# Sequence changes in a nanobody against SixA

A serine on a helix of the target, flanked by exposed isoleucines, offered a hydrogen-bonding group amid the hydrophobic side chains of this site. The target was the phosphohistidine phosphatase SixA from Flavobacteriales, and the binder was a nanobody. All structures and outcomes were computed, and none was measured.

Target sequence: MKELILFRHGKSRWDEQVEDHHRSINDRGIERTTAVAQYLQIHQDLNDYTLYSSTAKRAKQTAEISASIWSKKEIIYDEKLYTFSTSELVKWIKTIPTQNKIILFGHNPCFTHFINTFTDDYLDNLWTSGVAIMQFEQVEWSKLRKGKLKHLVNPKEILI

Starting nanobody: QVQLVESGGGLVQAGGSLRLSCAASGYTSSIILMGWFRQAPGKEREGVAAMLLRSGKPLYADSVKGRFTISRDKGKNTVYLQMDSLKPEDTATYYCAATDTRLLGPGGLQWGQGTQVTVSS

Numbering runs sequentially along each chain rather than by an antibody scheme. Initially, the binder's CDR1 and CDR2 loops lay against target E31, T34, A35 and Q38, while CDR3 ran along the target from E64 to I75. Each variant was made from, and compared with, the best design so far, called the parent.

Variant 1. P58E replaced a CDR2 proline that had no consistent contact with the target. The change was predicted to weaken binding greatly, and the parent was kept. No reliable complex emerged, and the contacts did not explain why.

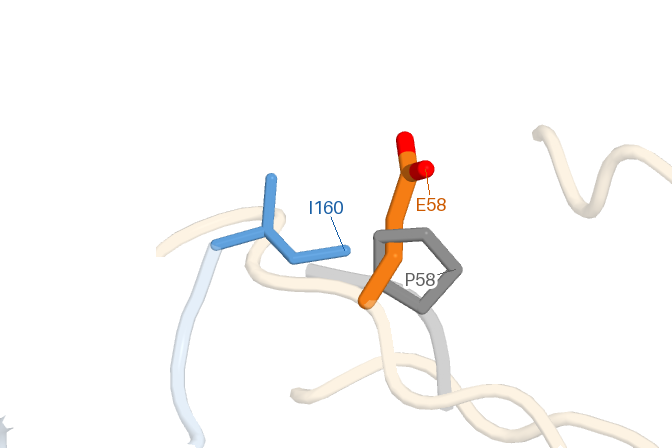
P58E is shown with target I160, with the old side chain in gray, the new one in orange and the target in blue. Dashes in these pictures mark polar contacts in a single prediction; only those that persist from model to model count as bonds in the text.

Variant 2. T99F+L109Q altered CDR3, where T99 rested on target I69 and L109 grazed target S68, I69 and S71. Next to the parent, this variant was predicted to bind better, and it became the new parent. F99 spread across target T34, I65, S68 and I69, while Q109 brushed target Q38, Q41, S68 and I69. Binder R54 gained a salt bridge to target E31, although some packing elsewhere was lost. This comparison alone could not assign the gain to either change.

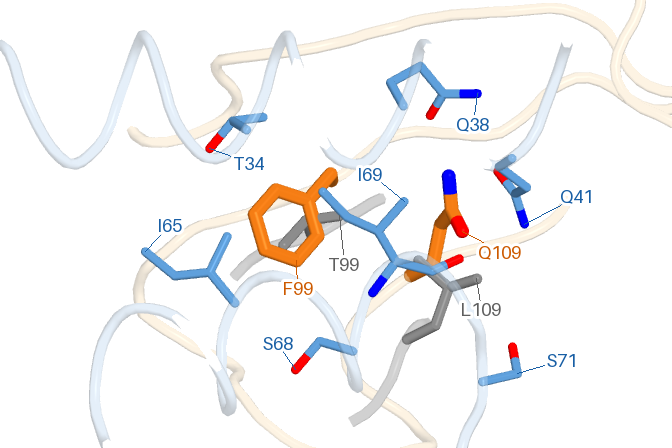
T99F+L109Q is shown with target T34, Q38, Q41, I65, S68, I69 and S71.

Variant 3. R54V+P106E replaced the CDR2 arginine paired with target E31 and the CDR3 proline lying against target K73. With both in place, the modelled binder fell far short of the parent, which was retained. It could not be placed on the target with confidence. Loss of the salt bridge, loss of proline's rigidity, or both may have been responsible.

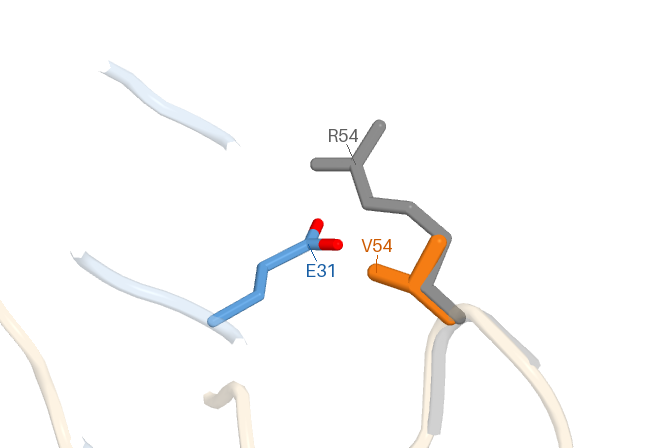
R54V is overlaid on the parent's pose beside target E31.

Variant 4. L104K+G105I changed CDR3, where L104 contacted target I65 and the G105 backbone hydrogen-bonded to target S68. In this variant, computed binding was much weaker than in the parent, and the pair was dropped. No dependable binding arrangement was found. Lysine may have brought charge to a hydrophobic contact, and branched isoleucine may have distorted a backbone shape that glycine allowed.

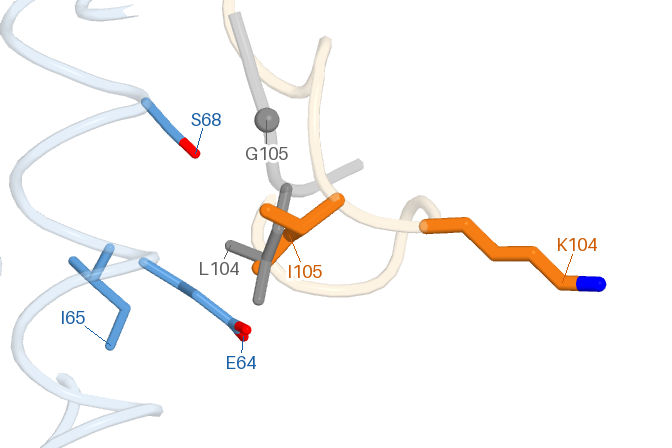
L104K+G105I is overlaid on the parent's pose with target E64, I65 and S68.

Variant 5. L104F exchanged the leucine on target I65 for an aromatic residue. The prediction was that this weakened binding, so leucine stayed. F104 still met target I65, the binder's G108 backbone gained a hydrogen bond to target S68, and binder Q109 settled against target I69. These added contacts did not explain the decline, though the flat ring may have fitted less well than leucine.

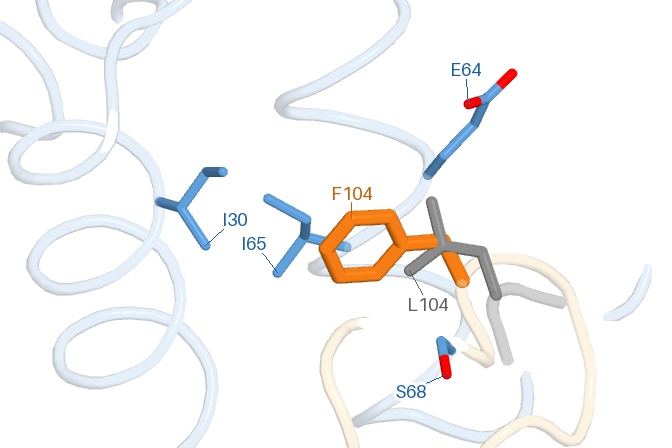
L104F is shown with target I30, E64, I65 and S68.

Variant 6. S30G+P58E changed a CDR1 serine and the CDR2 proline, neither of which touched the target consistently. Relative to the parent, the variant was predicted to bind better, and both changes were carried forward. Neither new residue made a lasting contact. Binder L33 and Q109 gained packing against target I69, while binder L52 gained target T34 and lost target L159. An indirect effect on loop shape was plausible. Since P58E alone had fared badly, its effect apparently depended on G30 or on the inherited T99F+L109Q.

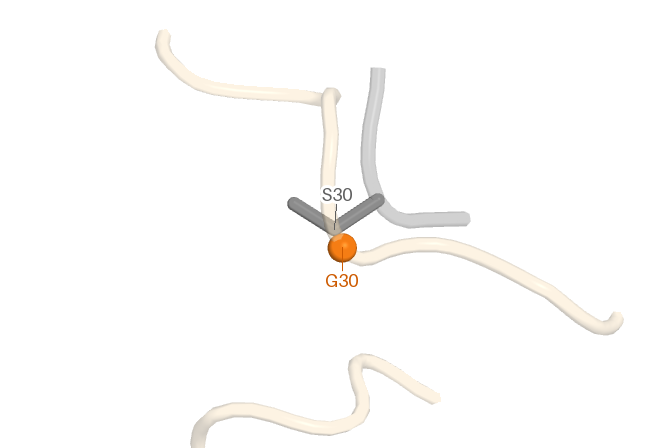
S30G is shown, with no target residue near enough to draw.

Variant 7. E58P+L104P restored proline at a CDR2 position without steady contacts and replaced the CDR3 leucine touching target I65. With these changes, the binder was predicted to underperform the parent by a wide margin, and neither was kept. Its position on the target was uncertain. P104 may have sacrificed packing and bent CDR3, but the reversion could also have contributed.

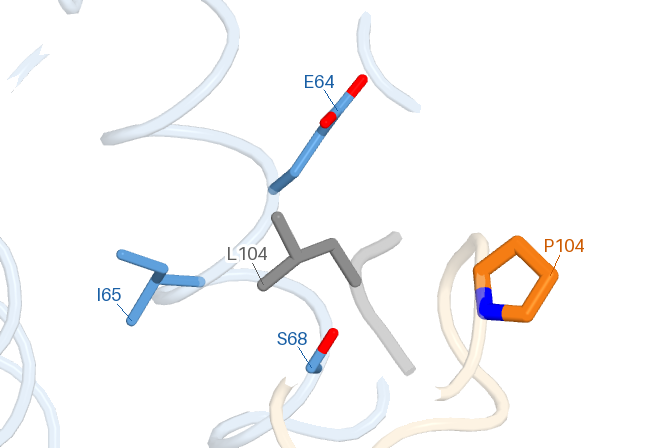
L104P is overlaid on the parent's pose with target E64, I65 and S68.

Variant 8. F99T returned the original threonine to CDR3, where phenylalanine lay against target I65, S68 and I69. Modelled binding was much stronger than in the parent, and this variant took its place. T99 touched only target I69. Binder L52, P106 and Q109 gained packing against target E31, A67 and S68, respectively, and Q109 left target I69. The smaller side chain probably let the loops seat better, suggesting that variant 2 had improved despite its phenylalanine.

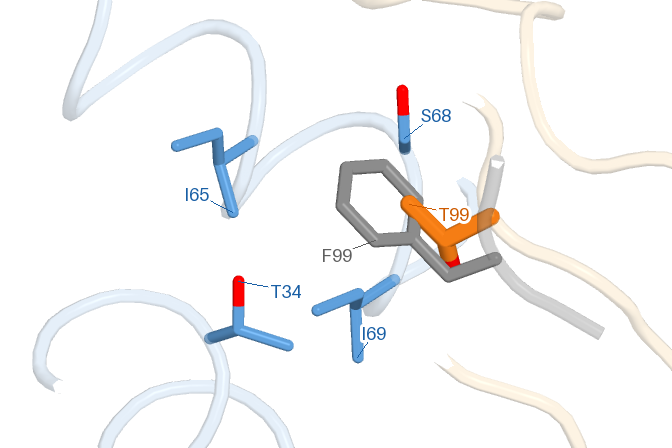
F99T is shown with target T34, I65, S68 and I69.

Variant 9. I32V shortened a CDR1 side chain resting on target T34. This was predicted to weaken binding sharply, and isoleucine was retained. V32 only grazed the threonine, suggesting that isoleucine's extra carbon supplied the necessary reach.

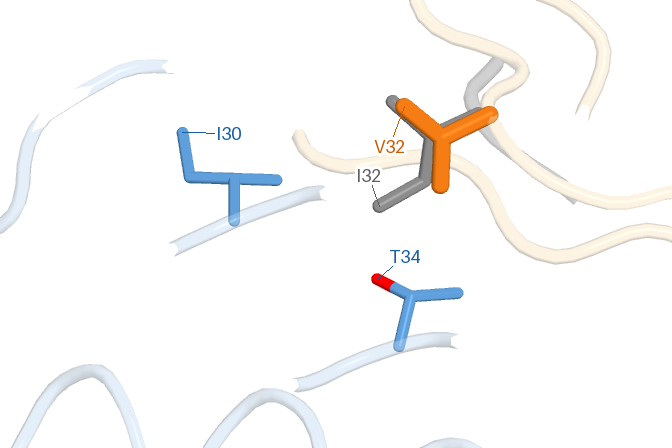
I32V is shown with target I30 and T34.

Variant 10. L104S+P106R altered CDR3, where L104 met target E64 and I65, and P106 nestled among target A67, K73, E74 and I75. Compared with the parent, the variant was expected to bind far worse and was discarded. No credible complex was obtained. Serine was probably too small and polar to replace leucine, while arginine may have fitted poorly near the target's positively charged K73.

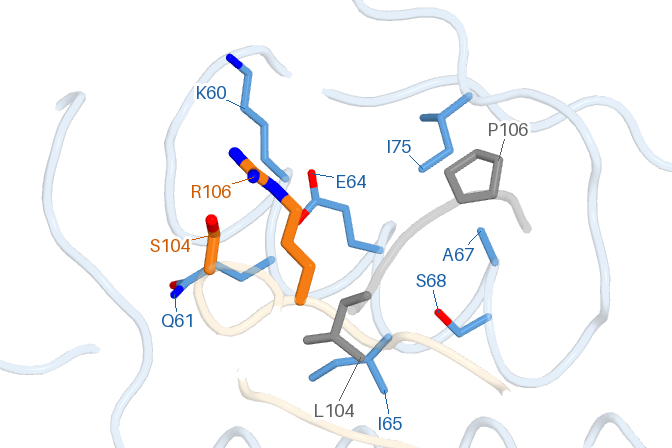
L104S+P106R is overlaid on the parent's pose with target K60, Q61, E64, I65, A67, S68 and I75.

Variant 11. P106Y changed only the proline held among target A67, K73, E74 and I75. With tyrosine in place, predicted binding fell far below that of the parent, so proline stayed. The binder had no well-defined placement. This isolated the importance of P106, whose compact ring probably both fitted the surface and stiffened the loop.

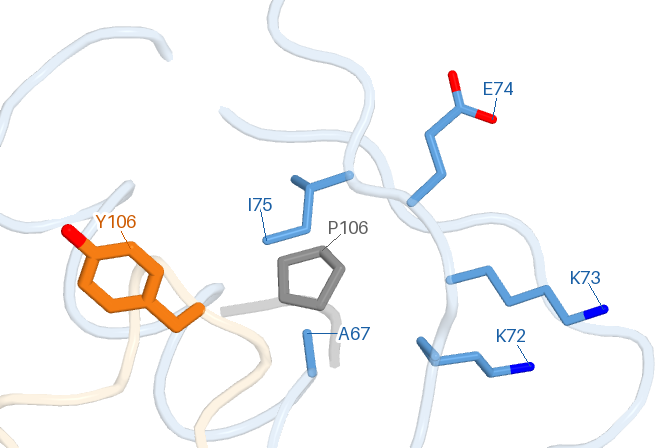
P106Y is overlaid on the parent's pose with target A67, K72, K73, E74 and I75.

Variant 12. S55T+G105I replaced a CDR2 serine hydrogen-bonded to target E31 and the CDR3 glycine whose backbone bonded to target S68 and the backbone of target E64. In this variant, the computed interaction was far weaker, and the parent stood. The bound geometry was unresolved. Both variants containing G105I had thus fared badly, consistent with crowding at a close backbone approach, although neither isolated that change.

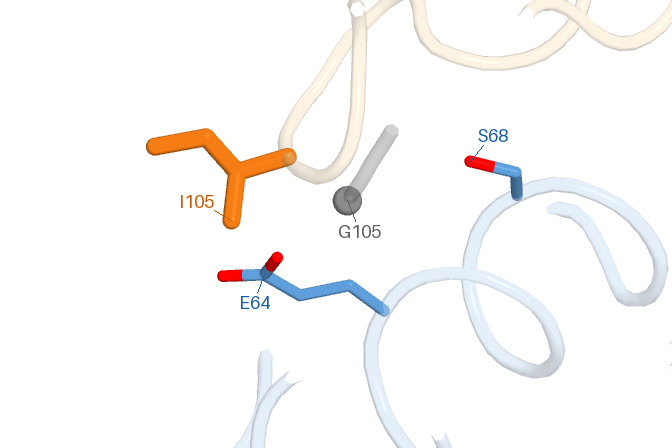
G105I is overlaid on the parent's pose with target E64 and S68.

Variant 13. Q109L restored the starting leucine in CDR3, where glutamine leaned on target S68. The reversion was predicted to weaken binding substantially and was not adopted. L109 only skimmed target S68, I69 and S71. The binder's framework residue E44 lost its hydrogen bond to target N47 and its proximity to the like-charged target D45. This isolated a benefit of Q109, whose polar amide may have suited the serine's surroundings better.

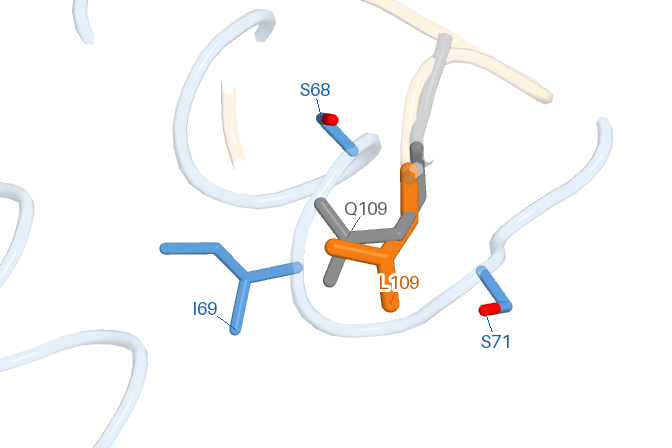
Q109L is shown with target S68, I69 and S71.

Variant 14. R54Y+L104Y replaced the CDR2 arginine, by then salt-bridged to target D27, and the CDR3 leucine against target E64 and I65. Next to the parent, the variant was predicted to bind much worse and was set aside. No trustworthy contacts could be assigned. The lost charge pair, excess bulk at position 104, or both could have accounted for this.

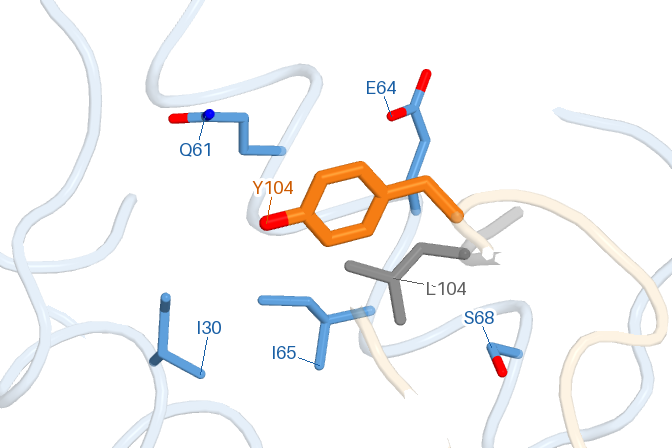
L104Y is shown with target I30, Q61, E64, I65 and S68.

Variant 15. G108P replaced a CDR3 glycine that lightly touched target S68. With proline in place, the modelled binder underperformed the parent, and glycine was kept. P108 made no persistent contact, and its ring may have restricted a backbone that needed glycine's freedom.

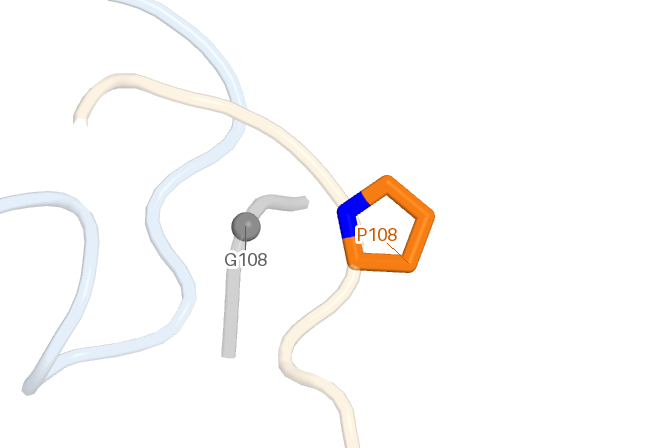
G108P is shown with the parent overlaid on the new pose and no target residue near enough to draw.

The best design was variant 8, which differed from the start by S30G+P58E+L109Q. It was predicted to bind far better than the starting nanobody, with a confidently modelled interface.

Final nanobody: QVQLVESGGGLVQAGGSLRLSCAASGYTSGIILMGWFRQAPGKEREGVAAMLLRSGKELYADSVKGRFTISRDKGKNTVYLQMDSLKPEDTATYYCAATDTRLLGPGGQQWGQGTQVTVSS

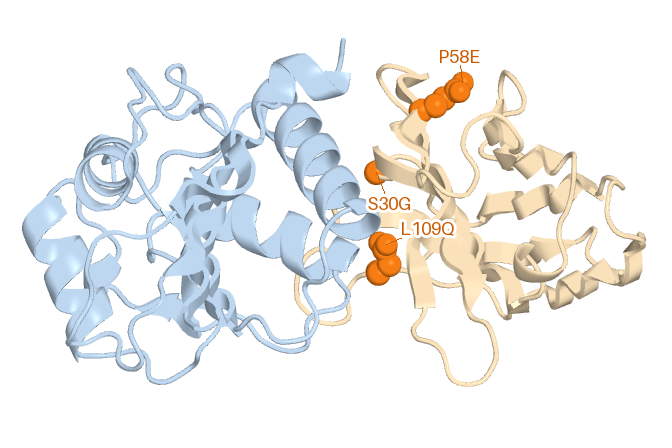
The final complex is shown with the target in pale blue, the binder in pale orange and S30G+P58E+L109Q as orange spheres.

Overall, the predictions favored a closely fitted CDR3: leucine at 104 against target E64 and I65, compact proline at 106 between target A67 and K73–I75, small threonine at 99 on target I69, and polar glutamine at 109 beside target S68. Glycine was preferred at binder position 108 and probably at 105. In CDR1, position 32 needed isoleucine's reach to target T34. Binder R54 and S55 complemented the acidic target residues D27 and E31, though neither was changed alone, and E58 was favored only alongside G30. The predictions argued against aromatic bulk at binder positions 99, 104 and 106, a shorter side chain at 32, leucine at 109 and proline at 108.